Mutating a minibinder against a BlaI family transcriptional regulator

The target is a BlaI family transcriptional regulator from the Bacteroidota/Chlorobiota group.

Target sequence: MRNPLTPLGGTEMEVLRHVWALGRATVREVHDRIQSDRRLAYTTVMTVMKNLAEKDYLAYERDGQTYVYTAKRRPEDVRGSVLSGILDKVFGGDPASLVQTLVDADLSDADRQRLRAIVDGFDAPEASGAPDPSDDA

Starting binder sequence: SPLPPGEMSPEELEAFLAKMEAIIALALETSSAEEAFEILNQLEFILDTLMAQTTSEKGKEILEKGYRMLEAAREIVRARAQ

Predicted starting complex, target first:
């Protein structure tokens, strides 16, 4: 039996990104990198890395007196798992219920226009579907 | 010459952004503010991992559109929470 990857919290995702960047990482090395962004206790980083190993995202081995962690999962595999979780949240449940929820949604005309602008603005601000940006002056 | 292993092409990145855009639009219509922020944070994590693996200038430009999309979505959610 194969289980899907266990969901990750925000701090776990942050730590995992640092392990990927380092390749082979000690708790101290990950802690040092995180401290450049924000304060987080050393023991919190240690606990998170142990939890990630328990969740099958990291492996570790002893190198003398120190544990060295490596990622068991590639970024692309974790992205797939995270994306699947998002899709389950957004499209989960009965498809008929999803359709009814969208019909029942009470959006103002302004909100509908803002959503449309996000969707339309994805390709380019001035020319939706434009073939070549160099044609714009 | 081919891209480094694991790097998505600009075409693949455009396809991902189109999917992300649809996810955001639906989340804004159907999710609570708290759940919408959580989804946006998870999408940002995905963009961060893609950016770290992207060397092409075109790929980076495409991903920057994704970050702008997330910023706009957060503003909408924030305004609704007022």
């Amino acid at each position: 039996m194969r289980n899907p990857l266990t969901p990750l919290g925000g701090t776990e995702m942050e730590v995992l990104r640092h392990v990927w960047a380092l390749g082979r990482a000690t708790v101290r090395e990950v802690h040092d990198r995180i401290q450049s962004d924000r304060r987080l206790a050393y023991t919190t980083v240690m606990t998170v890395m142990k939890n990630l190993a328990e969740k099958d995202y990291l492996a570790y081995e002893r190198d003398g007196q120190t544990y060295v962690y490596t990622a068991k999962r590639r970024p692309e595999d974790v992205r797939g798992s995270v994306l699947s979780g998002i899709l389950d949240k957004v499209f989960g449940g009965d498809p008929a219920s999803l359709v009814q929820t969208l019909v029942d949604a009470d959006l103002s005309d302004a909100d509908r226009q803002r959503l449309r602008a996000i969707v339309d603005g994805f390709d380019a601000p001035e020319a939706s579907g434009a073939p070549d940006p160099s044609d714009d002056a | 010459s081919p891209l480094p292993p694991g790097e998505m092409s600009p075409e693949e990145l455009e396809a991902f952004l189109a999917k992300m855009e649809a996810i955001i639009a639906l989340a804004l219509e159907t999710s609570s503010a708290e759940e919408a922020f959580e989804i946006l944070n998870q999408l940002e994590f995905i963009l961060d991992t893609l950016m770290a693996q992207t060397t092409s200038e075109k790929g980076k430009e495409i991903l920057e559109k994704g970050y702008r999309m997330l910023e706009a979505a957060r503003e909408i959610v924030r305004a609704r929470a007022q």

All structures and outcomes here are computed predictions, not laboratory measurements.

Step 1. Is the binder's Lys19→Asn variant predicted to bind better than the starting design?

Result: No, predicted far worse. Lys19, in helix 1, only grazes target Leu83, yet with asparagine the binder cannot be placed reliably. Lysine's long hydrocarbon stem may supply something a short polar amide cannot. The starting sequence remains the working design.

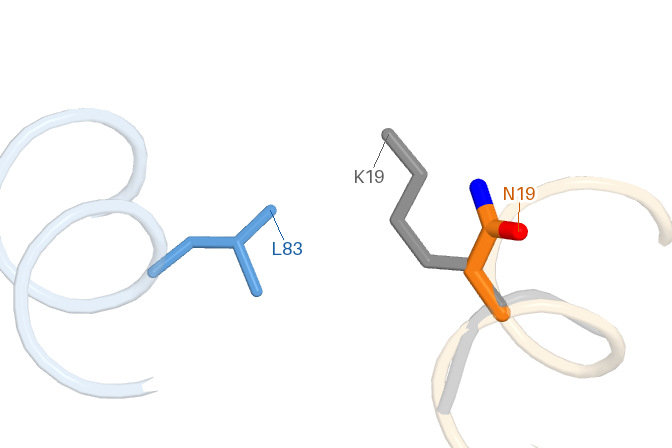
Lys19→Asn superposed near target Leu83, with the old side chain gray, the new one orange and target residues blue. Dashes in these pictures mark polar contacts in a single prediction; only those that persist from model to model count as bonds in the text.

Step 2. Is Ile46→Leu worth synthesizing for tighter binding?

Result: No, it is expected to bind far worse and is dropped. Ile46, in helix 2, nestles against target Arg79, Val82 and Leu83, whereas leucine yields no dependable complex. The two are equal in size, so isoleucine's branching probably matters.

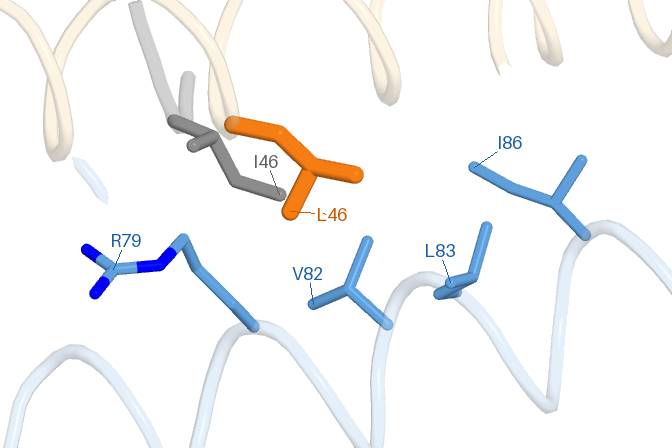
Ile46→Leu with target Arg79, Val82, Leu83 and Ile86.

Step 3. Does the Leu50→Glu version outperform the working design?

Result: No, it is modelled as a much poorer binder, and leucine stays. Leu50, in helix 2, rests against target Arg79. Glutamate could in principle pair with arginine, but the variant finds no convincing placement. Partly burying a charge here may be too costly.

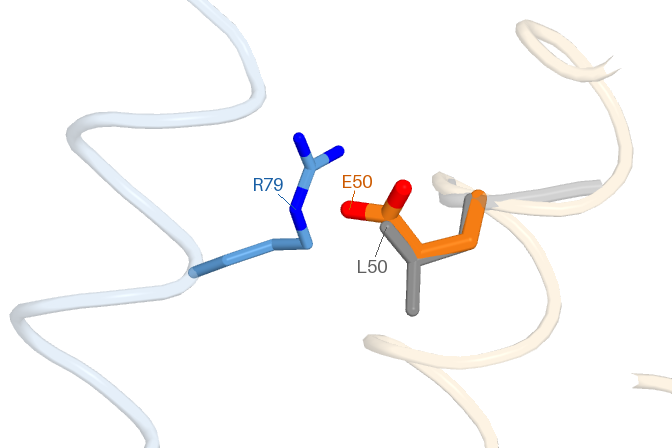
Leu50→Glu superposed beside target Arg79.

Step 4. If Asp48→Gln were the only change, would binding remain the same?

Result: No, predicted binding increases, and Gln48 enters the working design. Asp48, in helix 2, lies against target Arg17; glutamine keeps that contact and adds a hydrogen bond, perhaps through its longer reach. The binder also shifts: its Gln42 gains a hydrogen bond to target Lys89, while contacts with target Leu107, Asp111 and Arg114 are lost.

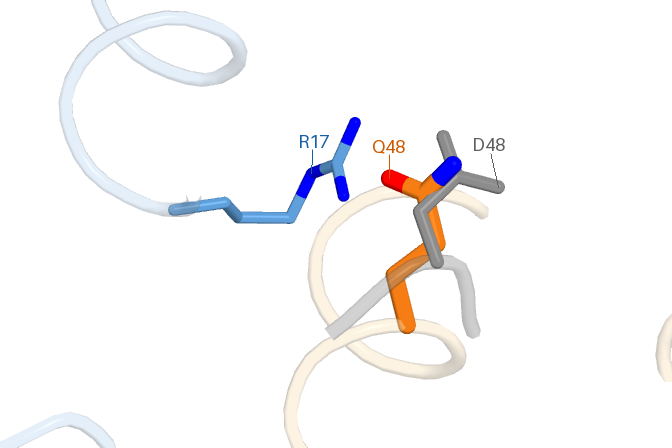
Asp48→Gln with target Arg17.

Step 5. Is the Phe45→Leu variant predicted to be the better binder?

Result: No, predicted far worse, so phenylalanine stays. From helix 2, Phe45 spans target Met13, Arg17, Trp20, Val78 and Val82. With leucine the binding arrangement becomes uncertain, suggesting that a smaller side chain cannot cover this broad patch as the ring does.

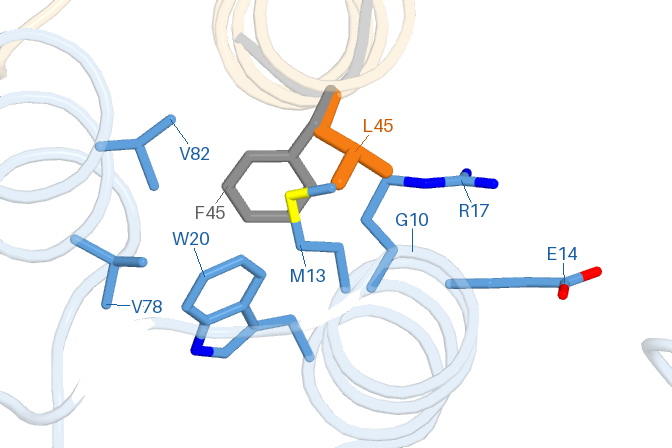
Phe45→Leu superposed among target residues including Met13, Arg17, Trp20, Val78 and Val82.

Step 6. Is Thr30→Val worth making if tighter binding is the goal?

Result: No, predicted binding falls sharply, and threonine is retained. Thr30, in helix 1, only brushes target Val90, and the valine variant has no trustworthy placement. The swap replaces a hydroxyl with a methyl group, but the contacts do not explain so large a loss.

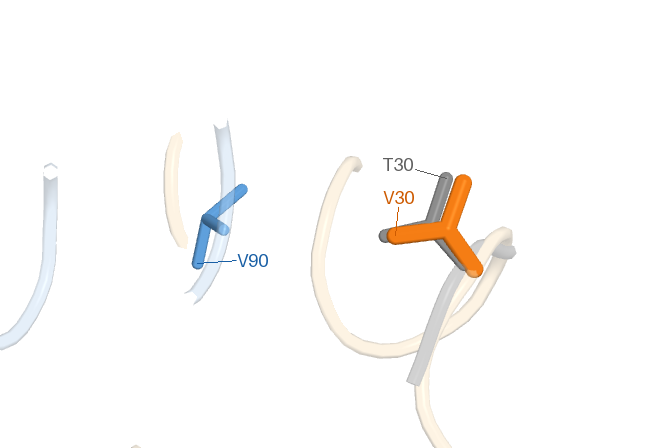
Thr30→Val superposed near target Val90.

Step 7. Is the Lys19→Leu version a better binder than the working design?

Result: Yes, it is modelled as better and is carried forward. Lys19 only skims target Leu83, Leu102 and Ala105, while leucine settles against target Leu83 and Leu115. The binder shifts, bringing its Ala15 against target Leu115 and its Ile23 against target Ile86. Together with the asparagine result, this suggests that the site rewards nonpolar bulk.

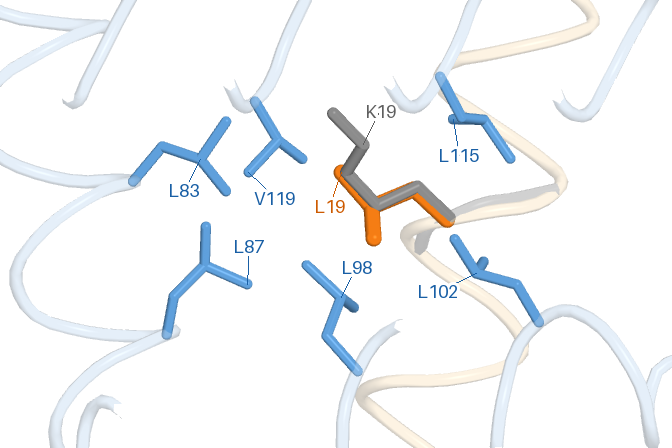
Lys19→Leu superposed among target Leu83, Leu87, Leu98, Leu102, Leu115 and Val119.

Step 8. With Gln48→Asp as the only difference, would binding stay the same?

Result: No, it is predicted to decrease, so Gln48 stays. Aspartate still touches target Arg17 and replaces glutamine's hydrogen bond with a salt bridge. As in step 4, glutamine does better, perhaps because reach and a lower cost of shedding water outweigh charge pairing.

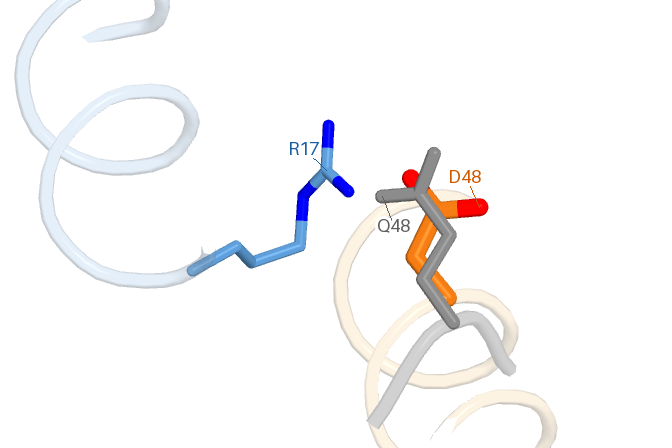
Gln48→Asp with target Arg17.

Step 9. Is the Gln53→Glu variant predicted to bind better?

Result: Yes, predicted better, and Glu53 joins the working design. Gln53, in helix 2, touches target Pro75 and hydrogen-bonds to target Glu76 and Arg79. Glutamate instead forms a salt bridge with Arg79, which apparently outweighs sitting near the like charge of Glu76.

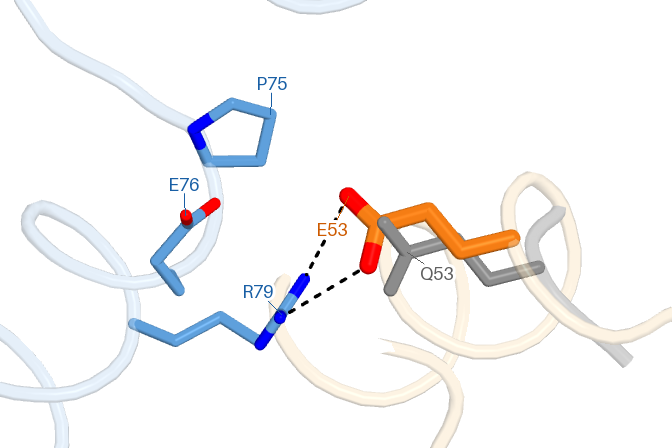
Gln53→Glu with target Pro75, Glu76 and Arg79.

Step 10. Would Leu26→Arg be worth synthesizing for higher affinity?

Result: Yes, likely so: predicted binding improves, and the mutation is kept. In helix 1, both leucine and arginine lie against target Val90 and Phe91, so the contacts leave the gain unexplained. Arginine's stem may preserve the packing while its charged tip reaches water.

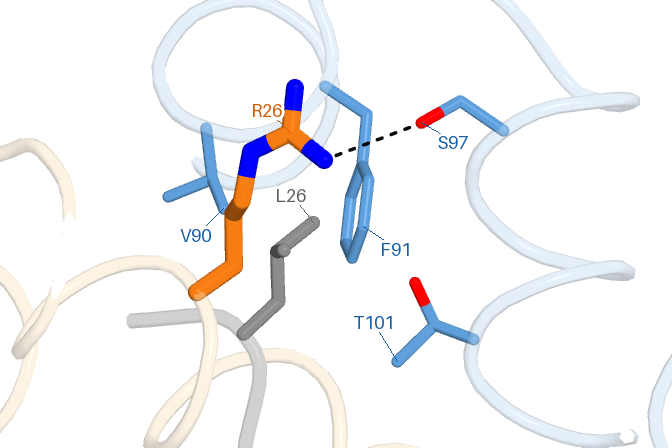
Leu26→Arg with target Val90, Phe91, Ser97 and Thr101.

Step 11. Does the Leu50→Thr version bind better than the working design?

Result: No, they are predicted to be on par, and Leu50 stays. Threonine gives up most of leucine's contact with target Arg79. Binder Thr49 gains a backbone hydrogen bond to that arginine, while binder Leu19 loses its packing against target Leu115. These changes may offset one another.

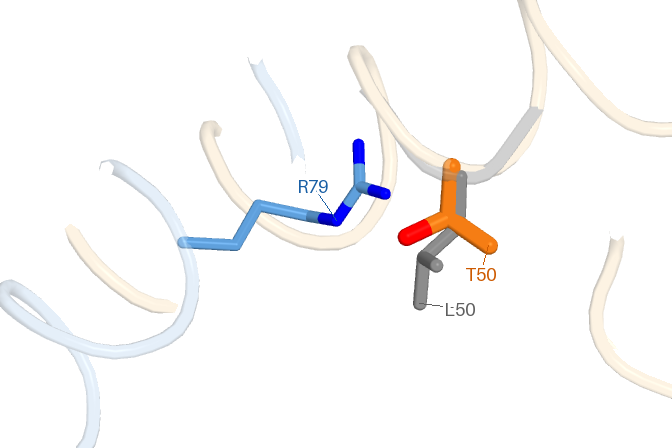
Leu50→Thr with target Arg79.

Step 12. If Ala27→Arg were the only mutation, would binding be unchanged?

Result: No, computed binding drops steeply, so alanine stays. Ala27, in helix 1, scarcely reaches target Val90, whereas arginine presses against it. That added contact does not explain the loss; a bulky, charged group may be hard to accommodate here.

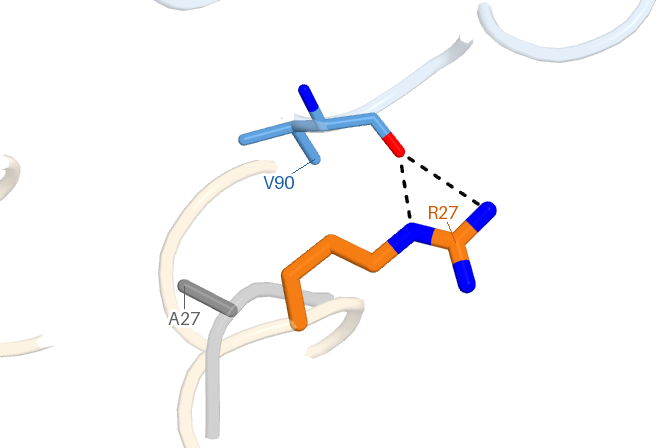
Ala27→Arg with target Val90.

Step 13. Is the Glu11→Lys variant predicted to be the better binder?

Result: No, predicted comparable, and Glu11 is retained. Glu11, in helix 1, leans on target Arg114, while lysine only grazes target Asp111. The binder shifts, and its Ala18 loses contact with target Leu107. Tolerance of a charge reversal suggests that position 11 contributes little.

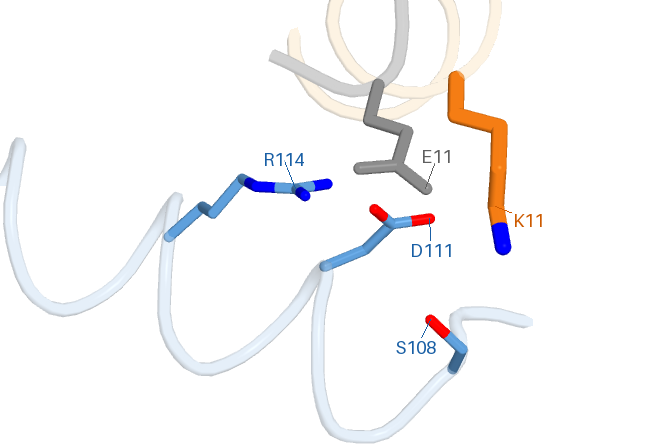
Glu11→Lys with target Ser108, Asp111 and Arg114.

Step 14. Is Leu19→Ile worth making for tighter binding?

Result: Probably not; predicted binding looks unchanged, so leucine stays. Leu19 now contacts target Leu83, Leu98 and Leu115, while isoleucine meets target Leu115 and Ile118. This hydrophobic patch seems to accept either shape, unlike the site around binder Ile46.

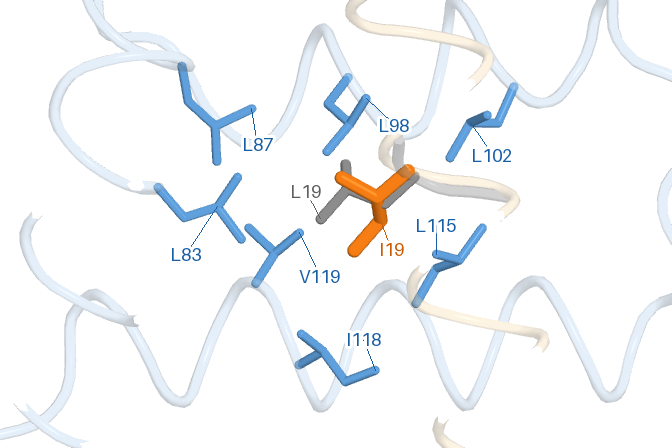
Leu19→Ile among target residues including Leu83, Leu98, Leu115 and Ile118.

Step 15. Is the Leu50→Ile version an improvement on the working design?

Result: No, they are modelled as about equal, and leucine is kept. Isoleucine maintains the contact with target Arg79, although binder Thr49 loses its packing against target Arg17, Trp20 and Arg79. Given the threonine and glutamate results, staying uncharged seems to matter more here than exact shape.

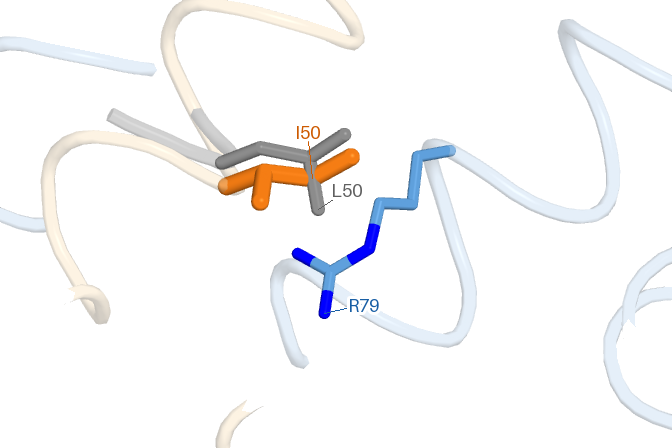
Leu50→Ile with target Arg79.

Step 16. If Glu11→Ile were the only difference, would binding remain the same?

Result: Yes, it is expected to stay about the same, and Glu11 remains. Isoleucine only brushes target Arg114, against which glutamate rests, again suggesting that this contact is dispensable.

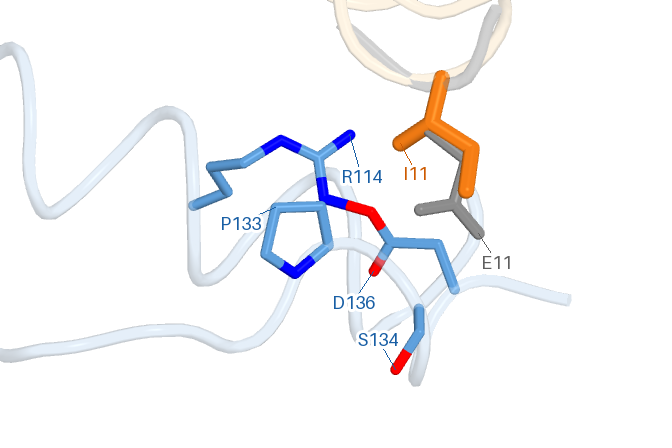
Glu11→Ile with target Arg114, Pro133, Ser134 and Asp136.

The best design overall carries Lys19→Leu, Leu26→Arg, Asp48→Gln and Gln53→Glu. It is predicted to bind far better than the starting design, with a confidently modelled interface.

Final binder sequence: SPLPPGEMSPEELEAFLALMEAIIARALETSSAEEAFEILNQLEFILQTLMAETTSEKGKEILEKGYRMLEAAREIVRARAQ

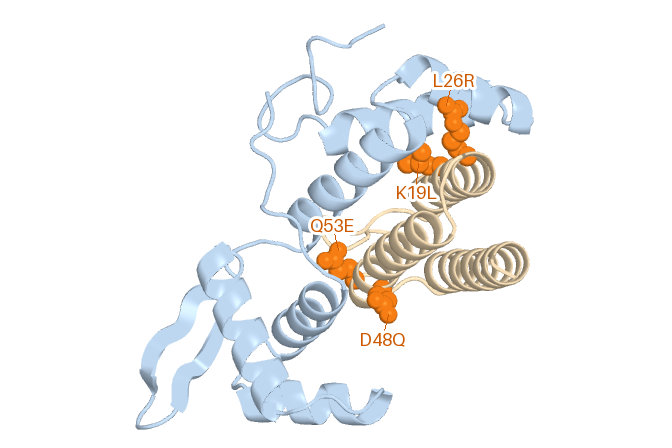
The whole final complex, with the target pale blue, the binder pale orange and side chains that differ from the start as orange spheres.

Against this target, the predictions favor a largely hydrophobic face built from binder helices 1 and 2. Helix 2 does best with the ring of Phe45 across the patch around target Met13 and Trp20, and with the shape of Ile46 against target Val82 and Leu83. Helix 1 benefits from leucine or isoleucine at 19, near target Leu115, and arginine at 26, over target Val90 and Phe91. Polar partners for the target's arginines complete the interface: neutral Gln48 for Arg17 and negatively charged Glu53 for Arg79.

Binder position 50 accepts leucine, isoleucine or threonine, and position 11 tolerates either charge or a nonpolar side chain. The predictions argue against asparagine or lysine at 19, leucine at 45 or 46, aspartate at 48 and glutamate at 50. Near target Val90, they favor keeping the binder's small Ala27 over arginine and its Thr30 over valine.